The target is a SnoaL-like domain-containing protein from Pseudonocardiaceae.

Target sequence: MTATPETWIGRYYELCGAKDIDRAMEFWAPEGVLRFANFDPLVGRELIHSTLSELVNSWVKETHTLLNLWELTGGLVAFEMDVAFDRHDGQHVSVPGAAVCRVDGERFLEQRIYVDMAPVFAATAGV

Starting minibinder: QEFEEAERKLRAKAEKLSPALRPYAEELIRHLRRAARGEESFSKASDALQELRAAMQRLGFNADAWDFFFAALLVLVKLKFARRR

A model of the two together, with the target as the first chain:
């Protein structure tokens, strides 16, 4: 009936990587909660939309490779990914990430992303 | 209003930045203030945020710089969100 979590979560990240945040928001519940790295939760799809739209200006392109995904009971999904960033200074950086999500249908109710963004913002080589 | 509190918090974080990065933080705060007052479009603040990011990558990145960057990004986003109402 609905697409598997691997399929629709993959599509979500493809949209994020393309900076198509408007369409990516279709995968969020209106009251969804995004917990990004060490920051306070972003509560609500509209705040998530605005935050991701601004954040993606920090790099040229990002590409997500979904590695492992586990479907658990109660609408829980956990997964690992590699995230590759093409930086504005021409450098290419990849960092590992993981997420634990609560989902309903093809929508996130909550997504907690574990990622260390420091390498993405590291000093330009040869400085 | 509520921007005054956000500005105070941003300035406290800016005090932890290197002297080389502080001018970029001050410029960003100035654009956030003008945008909050309706005196300027948010695109100026967004540009200043990205100038700070570029400066961090050129002049030195650390936990304090990242903390300021993301705090300022959230202030910008929340101002834009509030304005749309």
């Amino acid at each position: 009936m609905t697409a598997t979590p691997e399929t629709w979560i993959g599509r979500y990240y493809e949209l994020c990587g393309a900076k198509d945040i408007d369409r990516a928001m279709e995968f969020w519940a209106p009251e969804g909660v995004l917990r990004f790295a060490n920051f306070d939760p972003l509560v609500g799809r509209e705040l998530i939309h605005s935050t991701l739209s601004e954040l993606v200006n920090s790099w040229v392109k990002e590409t997500h490779t979904l590695l492992n995904l586990w479907e658990l009971t109660g609408g829980l999904v956990a997964f690992e990914m590699d995230v590759a960033f093409d930086r504005h200074d021409g450098q290419h950086v990849s960092v590992p990430g993981a997420a634990v999500c609560r989902v309903d249908g093809e929508r996130f109710l909550e997504q907690r992303i574990y990622v260390d963004m420091a390498p993405v913002f590291a000093a330009t080589a040869g400085v | 209003q509520e921007f005054e509190e956000a500005e105070r918090k941003l300035r406290a974080k800016a005090e932890k930045l290197s002297p080389a990065l502080r001018p970029y933080a001050e410029e960003l705060i100035r654009h956030l203030r003008r945008a909050a007052r309706g005196e300027e479009s948010f695109s100026k603040a967004s540009d200043a945020l990205q100038e700070l990011r570029a400066a961090m990558q050129r002049l030195g990145f650390n936990a304090d710089a990242w903390d300021f960057f993301f705090a300022a990004l959230l202030v910008l986003v929340k101002l834009k969100f509030a304005r749309r109402r």

Every structure and every effect on binding described here comes from computation, not experiment.

## Mutant 1

Problem: The binder's Phe61 and Phe69 touch the target's Phe121, its Phe70 meets target Phe36 and Phe39, and its Val77 lies against target Ser50, Thr51 and Glu54. Would Phe61Glu + Phe69Ile + Phe70Trp + Val77Lys tighten or loosen the predicted grip?

Solution: Loosen it. The mutant cannot be placed reliably on the target. Putting charges at two hydrophobic contacts may be costly, but the four substitutions cannot be separated.

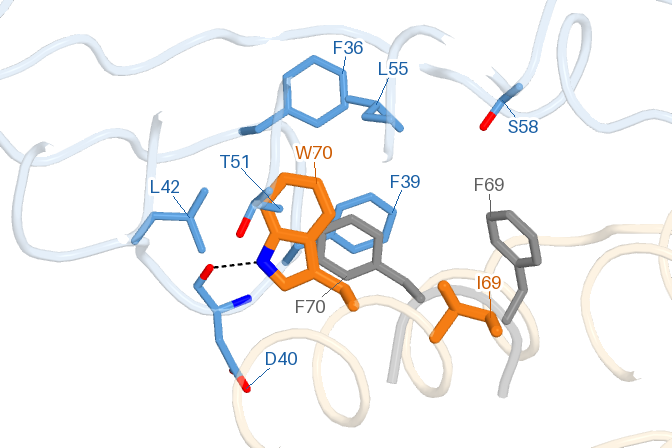
Phe70Trp and Phe69Ile near target Phe36, Phe39 and Leu55, with old side chains gray, new ones orange and target residues blue. Dashes in these pictures mark polar contacts in a single prediction; the text counts only contacts that most of the models share.

## Mutant 2

Problem: The binder's Leu73 rests on target Glu54 and Leu55, and Val77 on target Ser50, Thr51 and Glu54. In your view, does Leu73Asn + Val77Asn make the binder stick better?

Solution: Yes, predicted binding improves, and this becomes the parent sequence. The pose shifts: Asn73 hydrogen-bonds to the backbone of target Thr51, and Asn77 to target Ser50 and Thr51. This polar stretch of helix seems to suit amides, which offer hydrogen bonds that leucine and valine side chains cannot.

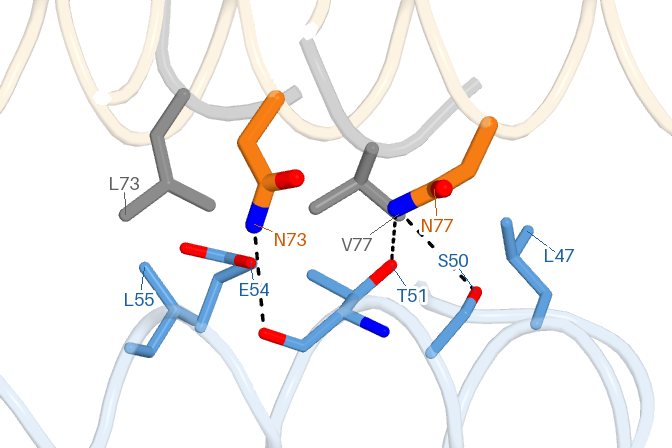
Val77Asn and Leu73Asn beside target Ser50, Thr51 and Glu54.

## Mutant 3

Problem: The binder's Gln50 hydrogen-bonds to target Glu54, Trp66 and Phe70 both touch target Phe39 and Leu55, and Lys78 lies on target Leu47. Would you expect Gln50Arg + Trp66Tyr + Phe70Tyr + Lys78Glu to destabilise the complex?

Solution: Yes, it is predicted to be severely destabilised, and no trustworthy pose emerges. Burying hydroxyls in a hydrophobic patch is one possible cause.

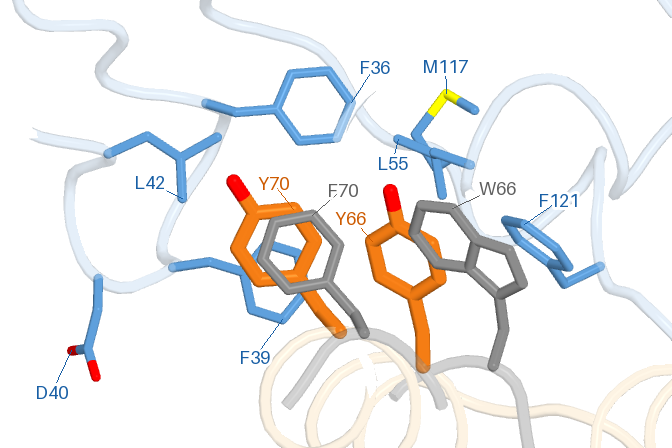
Trp66Tyr and Phe70Tyr near target Phe36, Phe39, Leu55 and Phe121.

## Mutant 4

Problem: The binder's Phe81 covers target Glu46, Leu47 and Ser50. Does the Phe81Ile variant bind less well than the parent sequence?

Solution: No, it is predicted to bind far better, and becomes the new parent. Ile81 keeps target Glu46 and Leu47, while both it and the hydrogen bond from binder Asn77 let go of target Ser50. A compact branched side chain may fit better than a ring, though the contacts alone do not explain so large a gain.

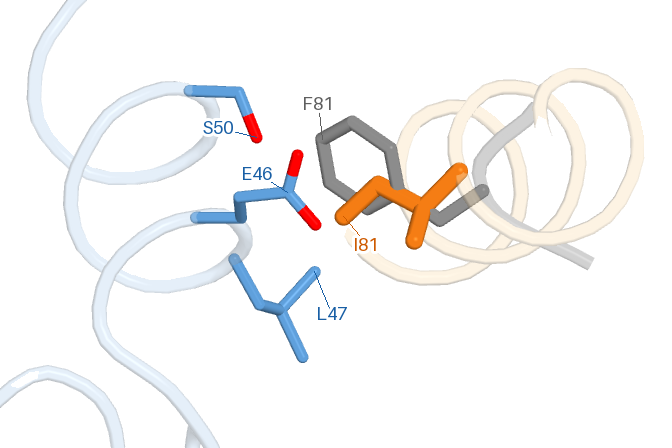
Phe81Ile beside target Glu46, Leu47 and Ser50.

## Mutant 5

Problem: The binder's Phe61 touches target Trp59 and Phe121, Ala63 touches target Phe121, and Arg85 forms a salt bridge with target Glu46. Would Phe61Tyr + Ala63Glu + Arg85Ala tighten or loosen the grip?

Solution: Loosen it greatly, by prediction. Tyr61 hydrogen-bonds to the backbone of target Ser58, but Glu63 only grazes target Ala118 and Phe121, and the salt bridge is gone. Losing that pair and putting a charge beside a nonpolar surface could both hurt.

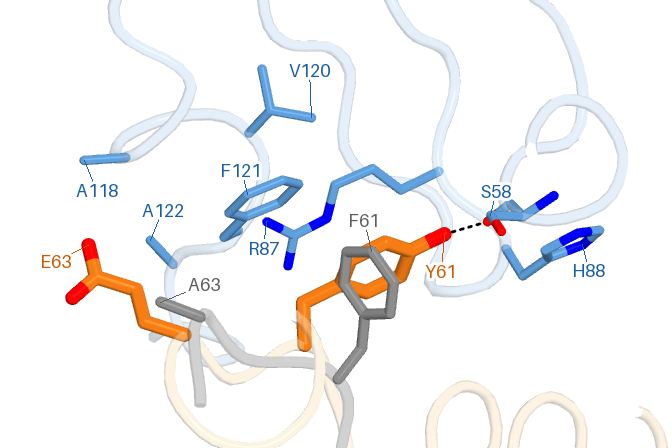
Phe61Tyr and Ala63Glu near target Ser58, Arg87, Ala118 and Phe121.

## Mutant 6

Problem: The binder's Gln50 hydrogen-bonds to target Glu54, and Phe61 sits against target Trp59 and Phe121. Do you think Gln50Arg + Phe61Tyr improves adhesion to the target?

Solution: No, predicted binding worsens. Arg50 hardly reaches target Glu54, so opposite charges yield no salt bridge. Tyr61 leaves target Trp59 but gains backbone hydrogen bonds to target Ser58 and Ala123. The contacts give no clear cause for the loss.

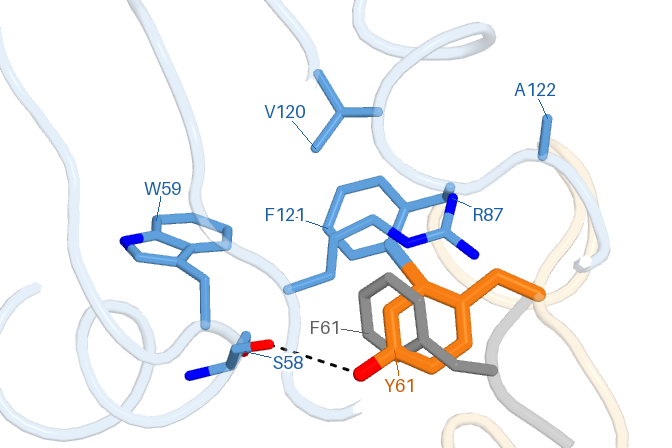
Phe61Tyr near target Ser58, Trp59 and Phe121.

## Mutant 7

Problem: The binder's Phe70 lies against target Phe39, Leu42 and Leu55, and Phe61 against target Trp59 and Phe121. Would you expect Phe61Tyr + Phe70Met to destabilise the complex?

Solution: Yes, markedly, in the prediction. Met70 loses target Leu42, while Tyr61 hydrogen-bonds to the backbone of target Ser58 and His88. New hydrogen bonds evidently guarantee nothing, and the size of the drop is unexplained.

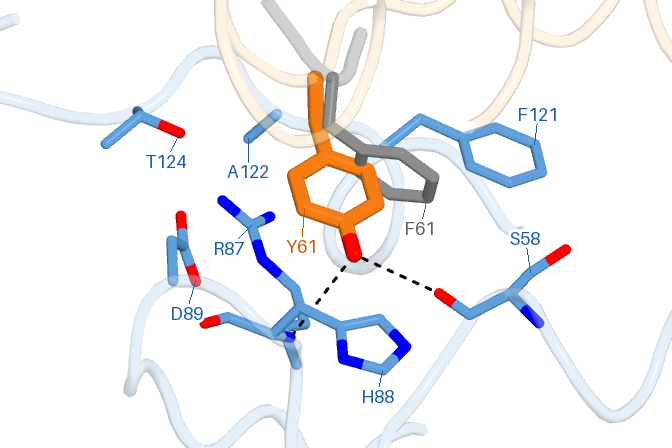
Phe61Tyr near target Ser58, Arg87, His88 and Phe121.

## Mutant 8

Problem: The binder's Trp66 nestles among target Phe39, Leu55, Trp59 and Phe121, and Asn73 hydrogen-bonds to the backbone of target Thr51. Does Trp66Arg + Asn73Trp bind less well than the parent sequence?

Solution: Yes, far less well, as modelled. The binder docks differently, with Trp73 against target Phe39, Leu42 and Leu55, and Arg66 over by target Ser50. The hydrophobic patch probably rejects arginine and takes the new tryptophan instead.

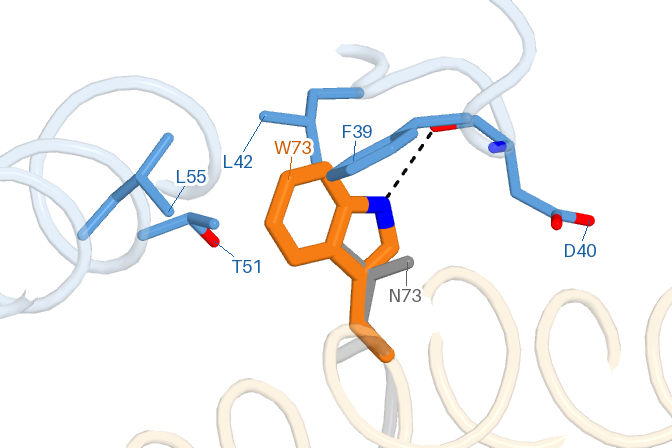
Asn73Trp near target Phe39, Leu42 and Leu55, with the old binder laid onto the new pose.

## Mutant 9

Problem: The binder's Gln50 hydrogen-bonds to target Glu54, Phe69 covers target Glu54 and Leu55, and Ile81 meets target Glu46 and Leu47. Would Gln50Ile + Phe69Leu + Ile81Leu tighten or loosen the grip?

Solution: Loosen it sharply, the prediction says. Leu81 keeps the same partners, but Ile50 and Leu69 both lose target Glu54, and binder Arg84 loses its salt bridge to target Glu46. These losses may add up.

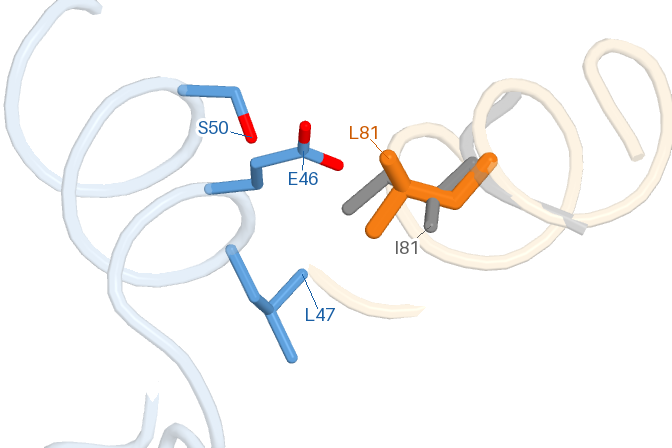
Ile81Leu beside target Glu46, Leu47 and Ser50.

## Mutant 10

Problem: The binder's Phe61, Ala63 and Trp66 all touch target Phe121, and Phe69 covers target Glu54 and Leu55. What is your view: does Phe61Tyr + Ala63Pro + Trp66Phe + Phe69Trp make the binder stick better?

Solution: Yes, computed binding improves, giving a new parent sequence. Tyr61 lies along target Arg87 and Asp89 and hydrogen-bonds to the backbone of target His88. Pro63 adds target Ala118 and Ala122, Phe66 reaches target Met117, and Trp69 keeps the old partners. Proline suits the start of a helix, and the group may fit more snugly around target Phe121. Since Tyr61 also appears in three losing mutants, the credit belongs to the combination.

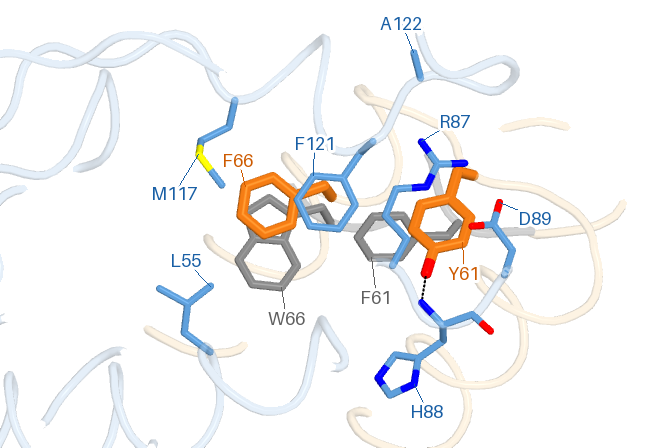
Phe61Tyr and Trp66Phe near target Arg87, His88, Met117 and Phe121.

## Mutant 11

Problem: The binder's Leu74 touches target Asp40, Leu42 and Leu47. Would you expect Leu74Val to destabilise the complex?

Solution: No, predicted stability stays about the same, and the parent is kept. Val74 holds only target Leu42, and binder Gln50 loses its hydrogen bond to target Glu54. The lost contacts apparently contribute little.

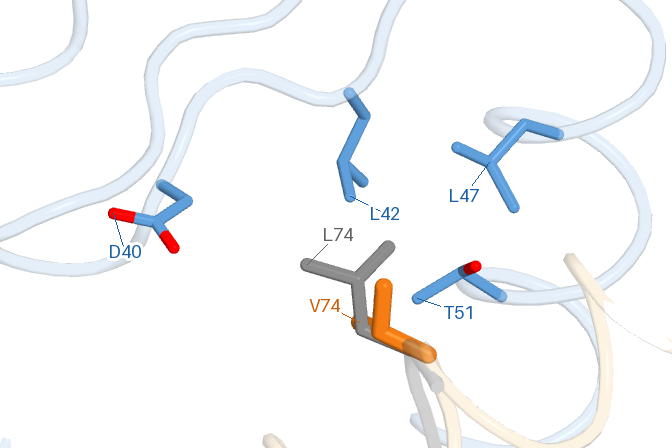
Leu74Val near target Asp40, Leu42 and Leu47.

## Mutant 12

Problem: The binder's Phe66 sits among target Phe39, Leu55, Met117 and Phe121. Does the Phe66Leu variant bind less well than the parent sequence?

Solution: Yes, it is predicted to bind much less well. Leu66 reaches only target Phe121, and binder Arg53 loses its salt bridge to target Glu54. This lone substitution suggests that hydrophobicity is not enough here, and that it takes a ring to span the pocket.

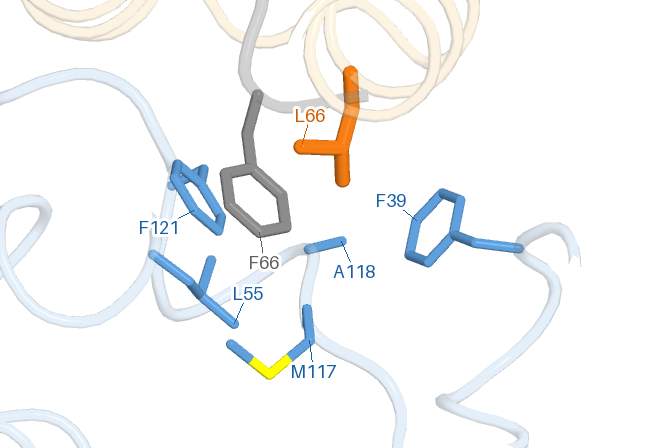
Phe66Leu among target Phe39, Leu55, Met117 and Phe121.

## Mutant 13

Problem: The binder's Gln50 hydrogen-bonds to target Glu54, Tyr61 engages target Arg87, His88, Asp89 and Phe121, and Leu74 touches target Asp40, Leu42 and Leu47. Would Gln50Asp + Tyr61Met + Leu74Phe tighten or loosen the predicted grip?

Solution: Loosen it considerably. Asp50 brings a negative charge close to target Glu54, and Met61 abandons the target's His88 loop, while Phe74 keeps the same neighbours. Repulsion and the lost loop contacts are the likelier causes.

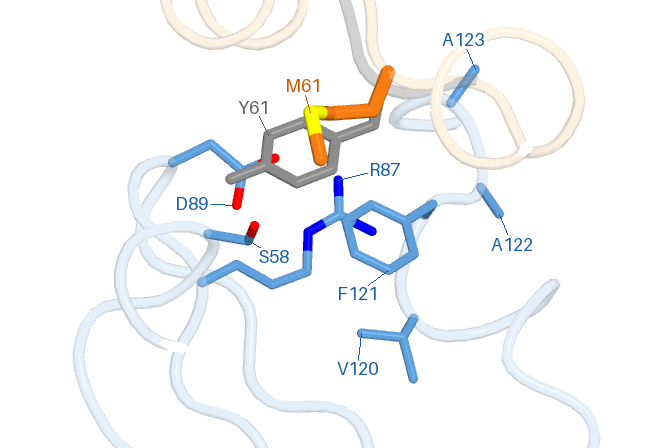
Tyr61Met near target Arg87, Asp89 and Phe121.

## Mutant 14

Problem: Return to the binder's Leu74, against target Asp40, Leu42 and Leu47. Would you say Leu74Ile makes the binder stick better?

Solution: No, predicted binding stays roughly where it was, and the parent is unchanged. Ile74 keeps target Leu42 and trades the others for target Phe39. As with valine, the position seems tolerant of aliphatic shapes.

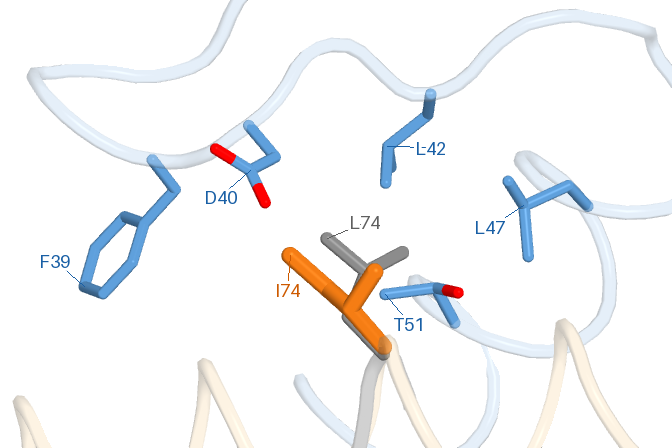
Leu74Ile near target Phe39, Leu42 and Leu47.

## Mutant 15

Problem: The binder's Gln57 touches target His88, Phe70 meets target Phe36, Phe39, Leu42, Thr51 and Leu55, and Leu74 shares target Leu42. Would you expect Gln57Pro + Phe70Met + Leu74Ile to destabilise the complex?

Solution: No, the complex is predicted to be stabilised, and this becomes the parent sequence. Pro57 stays on target His88, Met70 keeps all the old partners except target Leu42, and Ile74 covers target Phe39 and Leu42. Binder Asn77 regains its hydrogen bond to target Ser50. Ile74 alone was neutral and Met70 was part of a loss in mutant 7, so any benefit from flexible methionine probably depends on its neighbours.

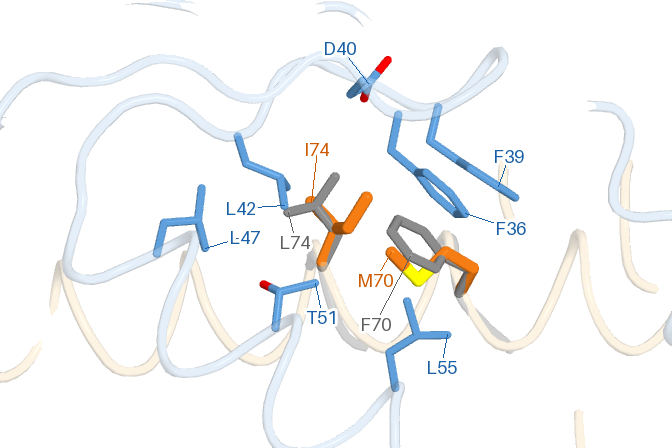
Phe70Met and Leu74Ile near target Phe36, Phe39, Leu42 and Leu55.

## Mutant 16

Problem: The binder's Met56 just brushes target Phe121, Pro57 touches target His88, and Pro63 rests on target Ala118, Phe121 and Ala122. Does Met56Val + Pro57Leu + Pro63Leu bind less well than the parent sequence?

Solution: Yes, less well, by prediction. Leu57 keeps target His88, but Val56 makes no lasting contact and Leu63 loses target Ala122. Binder Phe66 and Met70 also slip off target Met117 and Phe36, respectively, suggesting that their helix is less well seated.

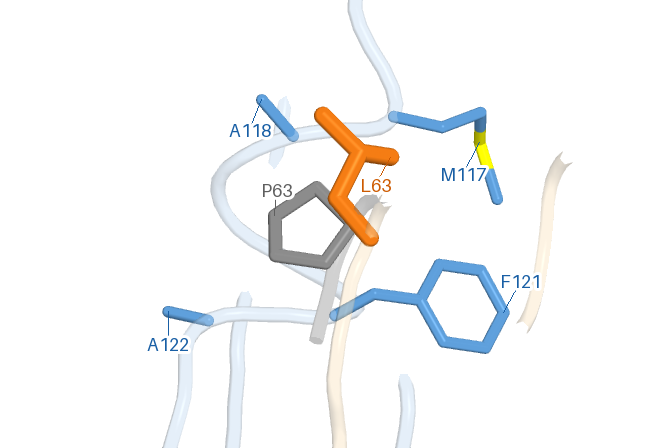
Pro63Leu near target Ala118, Phe121 and Ala122.

## Mutant 17

Problem: The binder's Pro57 leans on target His88. Would Pro57Met tighten or loosen the predicted grip?

Solution: Neither, likely, so the parent stays. Met57 keeps target His88 and adds target Ser58, while binder Asn73 loses some contact with target Thr51. Proline does not appear essential here.

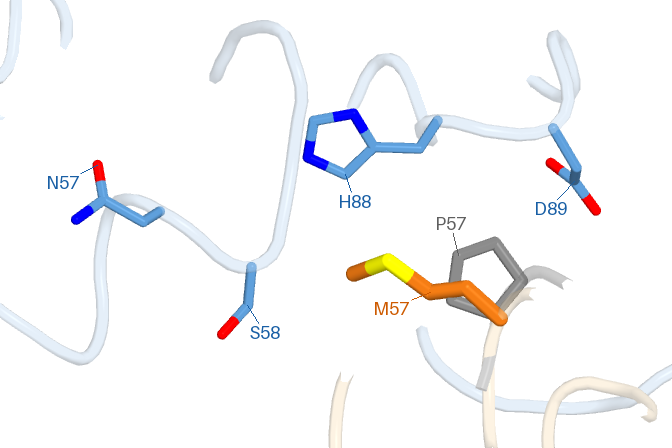
Pro57Met near target Ser58 and His88.

## Mutant 18

Problem: The binder's Pro63 rests on target Ala118, Phe121 and Ala122, and Lys78 on target Leu47. In your judgement, does Pro63Val + Lys78Arg make the binder stick better?

Solution: No, predicted binding is far worse. Arg78 still touches target Leu47, but Val63 retains only target Ala118. Together with mutant 16, this points to proline's fit at position 63, although neither mutant changes it alone.

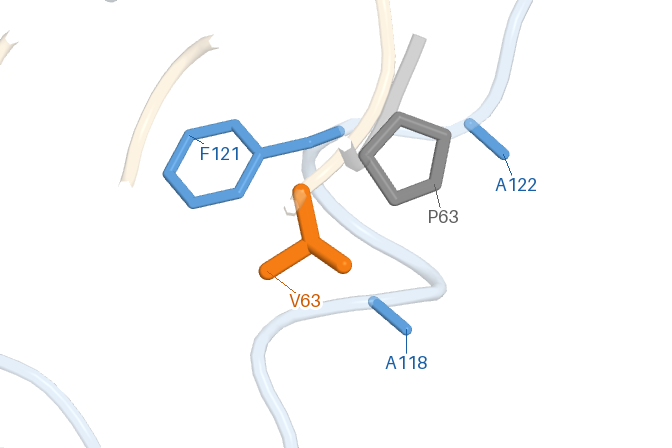
Pro63Val near target Ala118, Phe121 and Ala122.

## What the target wants

The best design is mutant 15, which is predicted to bind far better than the starting minibinder and has a confidently modelled interface.

Final sequence: QEFEEAERKLRAKAEKLSPALRPYAEELIRHLRRAARGEESFSKASDALQELRAAMPRLGYNPDAFDFWMAANIVLNKLKIARRR

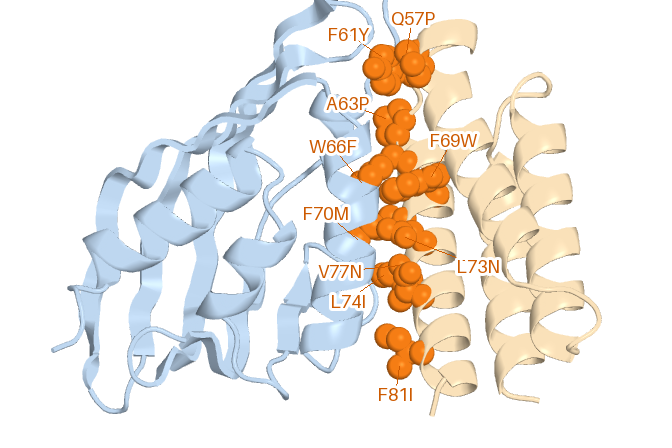
The whole final complex, with the target pale blue, the binder pale orange and side chains that differ from the start as orange spheres.

The predictions favor a binder helix whose chemistry changes along its length. At one end, the target's hydrophobic patch of Phe36, Phe39, Leu55, Met117 and Phe121 takes an aromatic ring at binder position 66, flanked by Pro63, Trp69 and Met70. Just before the helix, binder Tyr61 reaches the target's His88 loop, though it features in a gain only alongside changes at 63, 66 and 69.

In the middle, the target's Ser50 and Thr51 favor small hydrogen-bonding side chains, the binder's Asn73 and Asn77. At the far end, isoleucine at binder position 81 is much preferred to phenylalanine against target Leu47. Arginines supply salt bridges, from binder 84 and 85 to target Glu46 and from binder 53 to target Glu54. Binder positions 57 and 74 allow some choice among nonpolar residues.

The predictions argue most clearly against shrinking binder Phe66 to leucine. With less certainty, because the substitutions came in groups, they disfavor replacing binder Pro63, placing charges against the hydrophobic patch, bringing an acid near target Glu54 and giving up the salt bridges to target Glu46.